Mutating a minibinder against the SOS response protein UmuD

The binder covered a largely hydrophobic patch on the β-strands of UmuD, along with an exposed strand edge and a rim of loops bearing polar and charged groups. UmuD is an SOS response serine peptidase of family S24, here from Gammaproteobacteria.

Target sequence: MSACVLGRAGPGRALRIPLFLERVSAGFPSPAADYVEQTLDLNELCIRRPAATFFVRVSGDSMAGAGIQPEDVLVVDRSLKARHGDIVIASIHGEMVVKALELRPRARLVPRNPNYAPIEITEDSGFEVFGVVTGVVRQLARSS

Starting binder, 75 residues: SDEEELLERIDYAFRFFREILEVYMEKRGFSEEEKEREREKLRRKRRAAREGLELPILEIKDDGSIGVTLARVRR

Computed backbone of the complex, before any changes:
Amino acid sequence: MSACVLGRAGPGRALRIPLFLERVSAGFPSPAADYVEQTLDLNELCIRRPAATFFVRVSGDSMAGAGIQPEDVLVVDRSLKARHGDIVIASIHGEMVVKALELRPRARLVPRNPNYAPIEITEDSGFEVFGVVTGVVRQLARSS
Amino acid sequence: SDEEELLERIDYAFRFFREILEVYMEKRGFSEEEKEREREKLRRKRRAAREGLELPILEIKDDGSIGVTLARVRR
Repeated sequence: MSACVLGRAGPGRALRIPLFLERVSAGFPSPAADYVEQTLDLNELCIRRPAATFFVRVSGDSMAGAGIQPEDVLVVDRSLKARHGDIVIASIHGEMVVKALELRPRARLVPRNPNYAPIEITEDSGFEVFGVVTGVVRQLARSS
Repeated sequence: SDEEELLERIDYAFRFFREILEVYMEKRGFSEEEKEREREKLRRKRRAAREGLELPILEIKDDGSIGVTLARVRR
């Protein structure tokens, strides 16, 4: 059982946003049945995220091996310090990219697709991280 | 209210996208004229996003360039 905690004892902040998603029961396979949402822990959905979350859509497939497909929307948290293995939004050589950051044995931006080459990070690269990818959203429902 | 919260999130996202845009334009060597055109495009998107209560999404294209689109976010 989970609950969304909206008020806190103490200071005068009041945040009264109960966010509940309708639970979707698993159905029988049928030609038109699509399931968009399942029972979720709504406390996790109602947790106030840092004001540093933003959304990025990618058009390439260099991260396909990480489960990121073209046109996916990435949930990006700019408050996180990027670590070895994180997928980051970064600039390098004047281009904006989405790649895995590898710091060992040396600093590189690494695609998760064997058809693409790693990008070495050097003093001349103009490298800057803008955020760490924490989630991937892909629309599963069909609508018109 | 939910509307005020969404507007704050929209504004925050656009401030950050402005930071990204400025870094991008500087590293790509945009002229001041080109930079101002891009800034105006972003300002127009922000106005539209606020009017429509839509969150901006940063687009990162295959060639490493960027853009912004708007999407309705269900709560």

In the starting model, the binder's first helix laid F16, F17, I20 and V23 across a patch formed by target F54, M96 and F130. Its first strand paired with the target backbone at F55, R57 and S59, and its second strand met target M96. All structures and binding effects here were predicted by computation, with no experimental measurements. Each mutant was made from, and compared with, the best design so far, called the current lead.

1. R to F at position 9, in the first helix, raised predicted affinity. Arginine had made no stable target contact, whereas phenylalanine packed against target F55, and binder I20 also reached target F54. The ring probably helped by covering exposed nonpolar surface. This mutant became the current lead.

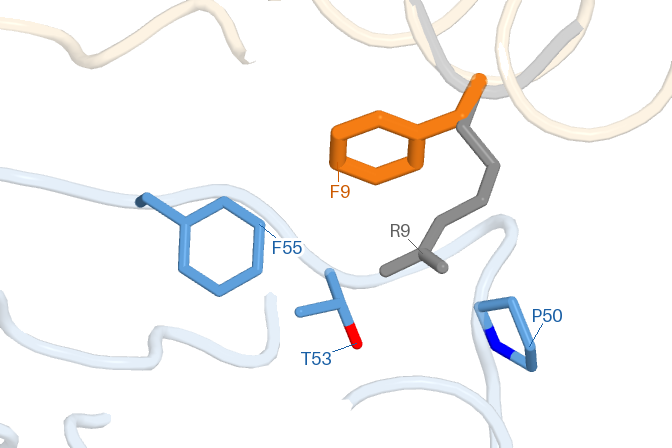
R to F at position 9 near target P50, T53 and F55, with the old binder overlaid on the new pose, the old side chain gray, the new one orange and target residues blue. In every panel, a dashed line is a polar contact in that particular model; the text counts only contacts that most of the models share.

2. With L to E at position 55, in the first strand, predicted affinity fell sharply. Leucine had rested on target F55, but glutamate lay against target P18 as the binder shifted, and binder I20 left target F54. A carboxylate is costly to strip of water and likely made a poor partner for the aromatic ring.

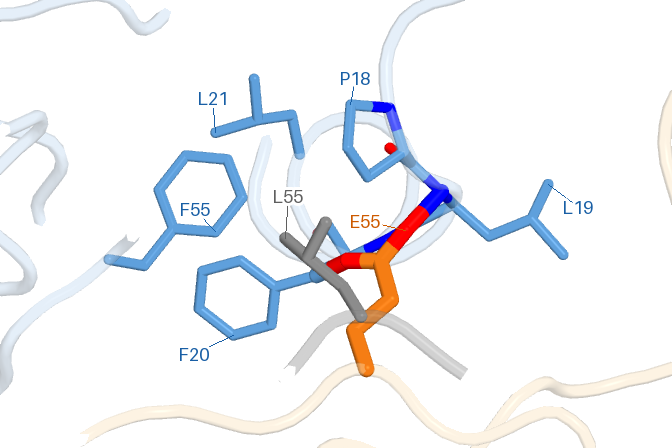
L to E at position 55, with target P18, L21 and F55.

3. F to I at position 16, in the first helix, left predicted affinity about the same. Isoleucine kept the contacts with target F54 and R78 but lost target F130. A smaller hydrophobic side chain apparently sufficed, though it was not carried forward.

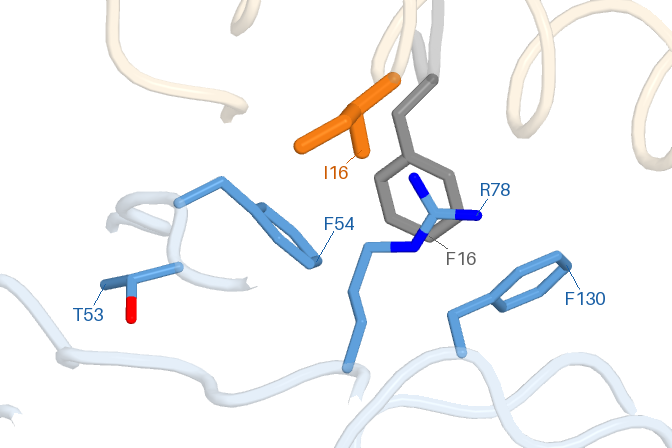
F to I at position 16, with target F54, R78 and F130.

4. F to L at position 17 and K to R at position 27, both in the first helix, together made little difference to predicted affinity. Leucine lost phenylalanine's contact with target F54. Arginine kept lysine's interactions with target G126 and E128 but not its hydrogen bond to target S91. The current lead stayed as it was.

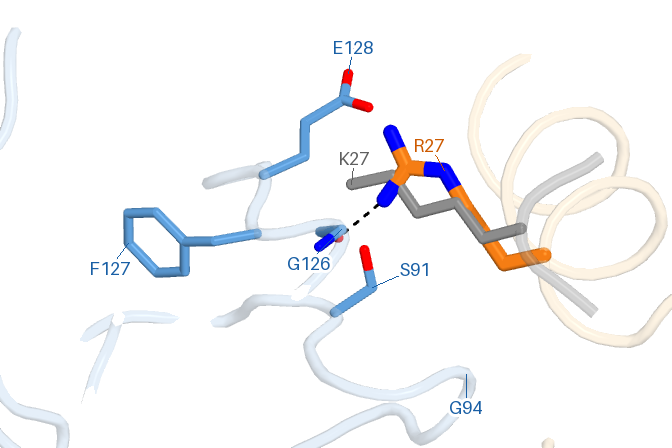
K to R at position 27, with target S91, G126 and E128.

5. Predicted affinity rose with K to R at position 27 alone. Like lysine, arginine hydrogen-bonded to target S91 and the G126 backbone and formed a salt bridge with target E128. Its broad guanidinium group may have suited these partners better. Elsewhere, binder L6, F9 and V73 gained contact with target I17. This became the current lead, and the comparison suggested that losing binder F17 had cancelled the benefit in mutant 4.

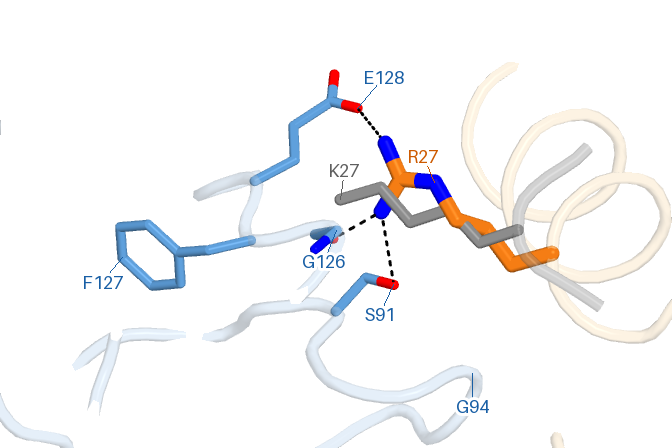
K to R at position 27, with target S91, G126, F127 and E128.

6. After Y to R at position 12, in the first helix, predicted affinity held roughly steady. Both side chains lay against target A51, so that contact did not seem to need a ring. The mutant was set aside.

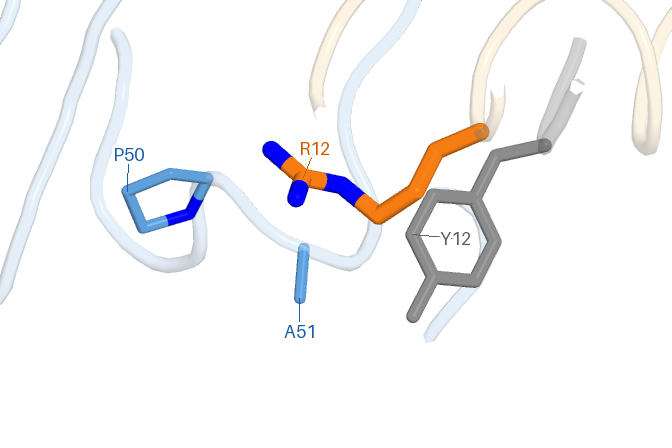
Y to R at position 12, with target P50 and A51.

7. L to M at position 55 lowered predicted affinity. Methionine still touched target F55 and also reached target L21, but binder L6, F9 and V73 came away from target I17. Those losses, or the cost of ordering a more flexible side chain, may have outweighed the added contact.

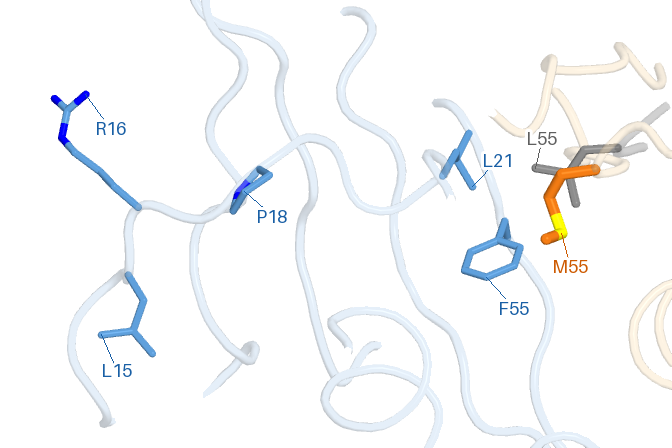
L to M at position 55, with target P18, L21 and F55.

8. Predicted affinity fell when K to M at position 61, in the first strand, was paired with T to N at position 69, in the second. Position 61 only grazed target S59 before and after. Threonine's hydrogen bond to target R57 gave way to a marginal contact, and binder I60 lost its packing against target I89. The missing bond was a plausible cause, but neither mutation was tested alone.

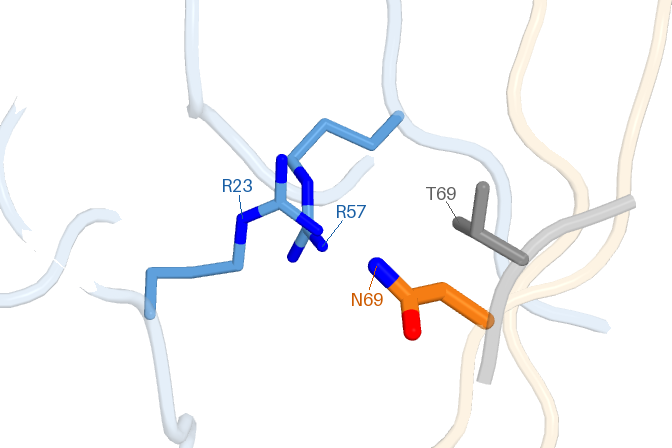
T to N at position 69, with target R23 and R57.

9. G to V at position 64, in the second strand, brought a large fall in predicted affinity. Glycine had formed a backbone hydrogen bond with target M96, while valine merely brushed target E95. The binder shifted and lost packing against target I17 and I89. Glycine permits close approaches and backbone angles that a branched residue probably could not reproduce.

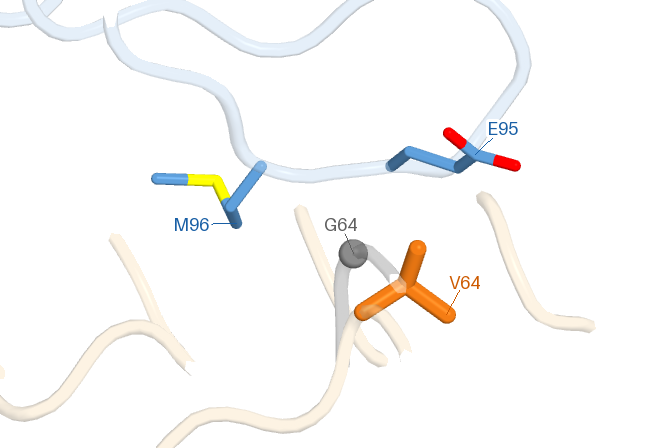
G to V at position 64, with target E95 and M96.

10. Y to R at position 12 combined with F to Y at position 16 raised predicted affinity. Position 12 stayed against target A51. Tyrosine kept phenylalanine's packing against target F54 and R78, added target A52, and hydrogen-bonded to the target A51 backbone. Since the position 12 mutation had been neutral alone, the new hydroxyl probably supplied the gain, though cooperation between the two was possible. Both mutations entered the current lead.

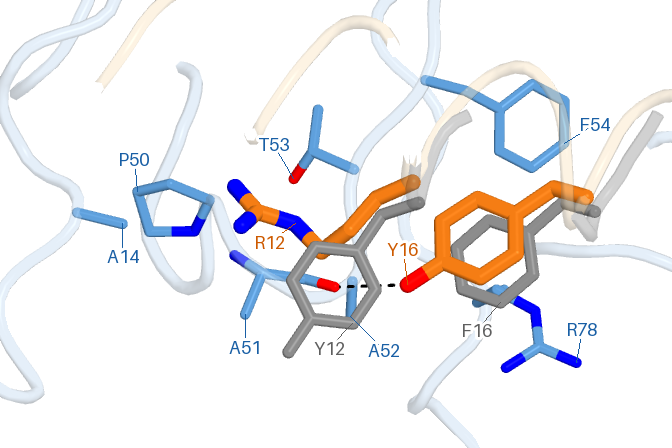
Y to R at position 12 and F to Y at position 16, with target A51, A52, F54 and R78.

11. Predicted affinity fell steeply with L to R at position 58, in the first strand. Leucine had packed against target V56 while its backbone paired with target F55 and R57. The mutant could not be placed reliably on the target, so its contacts were unknown. A long, charged side chain likely did not fit this nonpolar site.

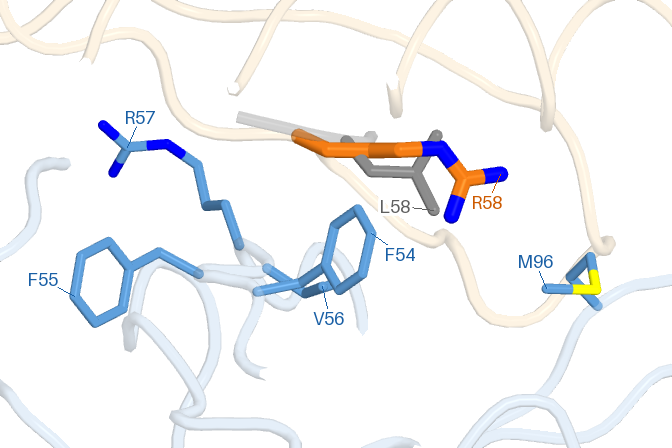
L to R at position 58, with target F55, V56 and R57.

12. Y to Q at position 16 caused predicted affinity to fall. Glutamine touched target F54 and hydrogen-bonded to target R78, but gave up the bond to target A51 and the packing against target A52 and R78. A polar tip seemed unable to replace tyrosine's combination of nonpolar bulk and a well-placed hydroxyl.

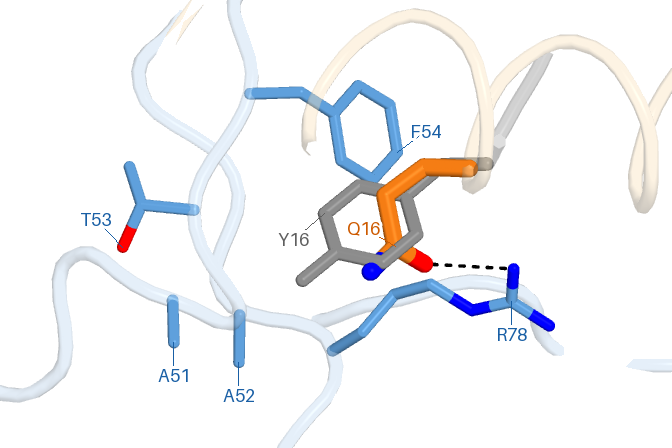
Y to Q at position 16, with target A51, A52, F54 and R78.

13. With L to F at position 55, predicted affinity fell. The new ring kept contact with target F55 and reached target P11, but the binder shifted and its F9 left target T53. Together with the methionine mutant, this suggested that shape mattered here as well as hydrophobicity.

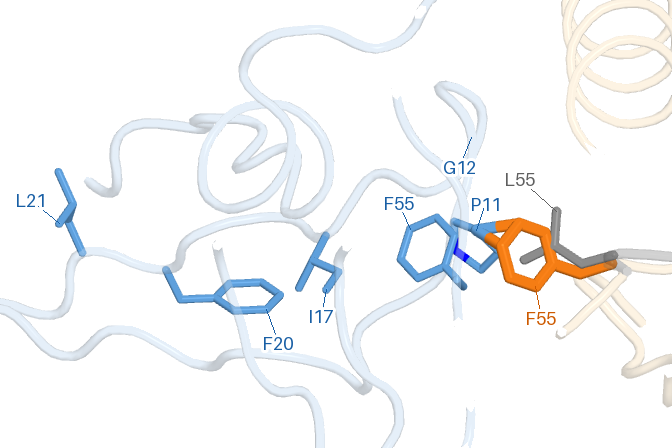
L to F at binder position 55, with target P11, L21 and F55.

14. R to F at position 72, in a binder loop, lowered predicted affinity greatly. Arginine had only skimmed target F20, and phenylalanine found no lasting partner. Binder F9 lost target T53, but these small contact changes did not explain so large a fall.

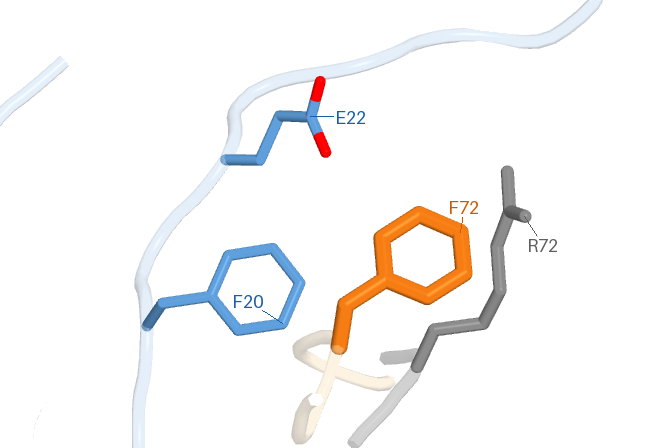
R to F at position 72, with target F20 and E22.

15. Predicted affinity was essentially unchanged by L to F at position 6, in the first helix. Leucine had no consistent target contact in the current lead, whereas phenylalanine reached target I17, and binder E5 gained a salt bridge with target R13. These peripheral contacts apparently added little, and the mutation was not kept.

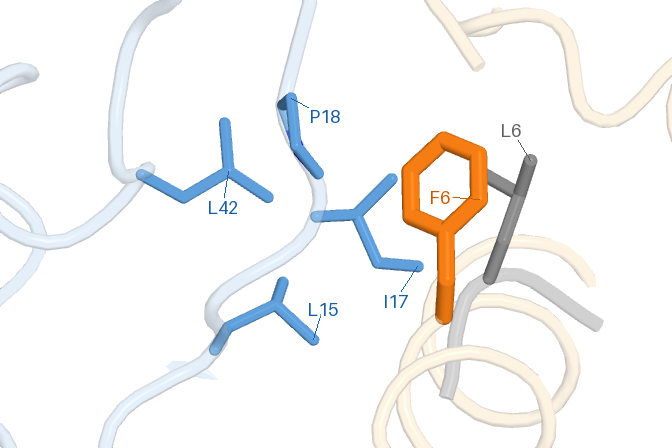
L to F at position 6, with target L15, I17 and P18.

16. R to E at position 12 kept predicted affinity about level. Glutamate stayed against target A51 and formed a salt bridge with target R78, while binder E19 lost its own. Binder Y16 moved its hydrogen bond from the backbone of target A51 to that of target F130. The exchanges seemed to balance, and the current lead retained arginine.

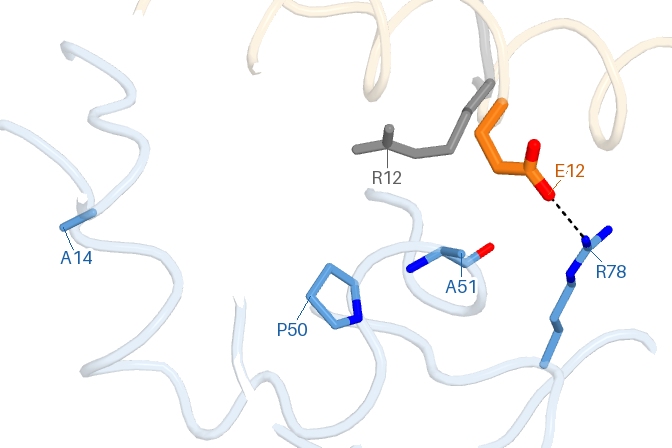
R to E at position 12, with target A51 and R78.

17. L to A at position 58 produced a steep fall in predicted affinity. Alanine preserved the backbone pairing with target F55 and R57 and still touched target V56. However, binder E59 lost its packing against target R57, and binder I60 its backbone bond to target S59. Leucine's bulk probably filled the site and kept the neighbouring strand residues seated.

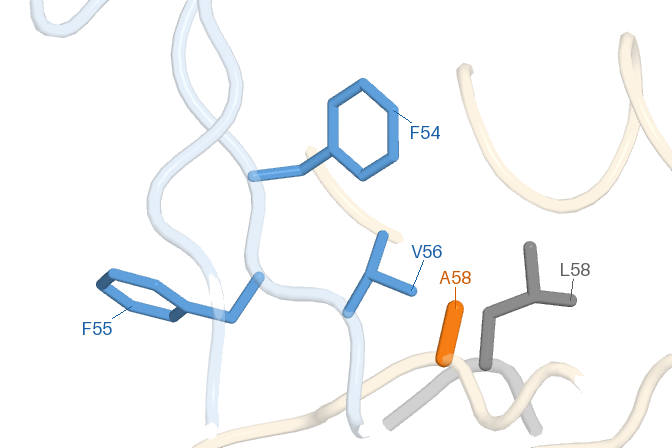
L to A at position 58, with target F54, F55 and V56.

The best design overall was mutant 10, whose predicted affinity had risen far above that of the starting binder, with a confidently modelled interface. It carried R to F at position 9, Y to R at position 12, F to Y at position 16 and K to R at position 27.

Final binder: SDEEELLEFIDRAFRYFREILEVYMERRGFSEEEKEREREKLRRKRRAAREGLELPILEIKDDGSIGVTLARVRR

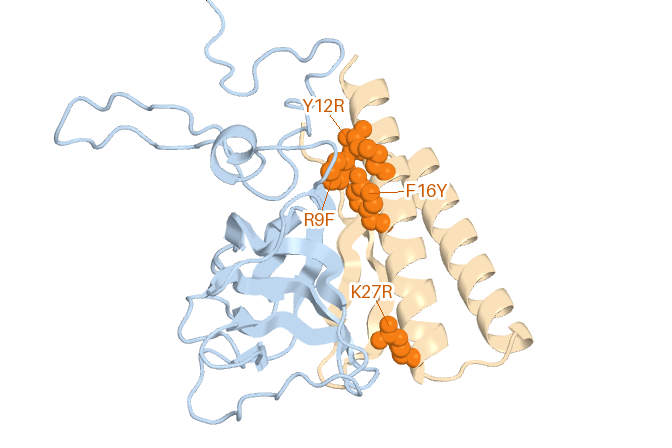
The final complex, with the target pale blue, the binder pale orange and the side chains that differ from the start as orange spheres.

Against this target, the predictions favored a binder strand paired with target F55, R57 and S59, carrying leucine at binder positions 55 and 58, and a second strand with glycine at 64 beside target M96. Along the binder helix, they favored phenylalanine at 9 against target F55, probably phenylalanine at 17 against target F54, tyrosine at 16 to combine packing with a hydrogen bond, and arginine at 27 beside target G126. Binder position 12 accepted a ring or either charge, and extra bulk at 6 brought no clear benefit. The predictions disfavored a charged, more flexible or bulkier replacement at binder position 55, a charged or small one at 58, valine at 64, glutamine at 16, phenylalanine at 72, and methionine at 61 combined with asparagine at 69.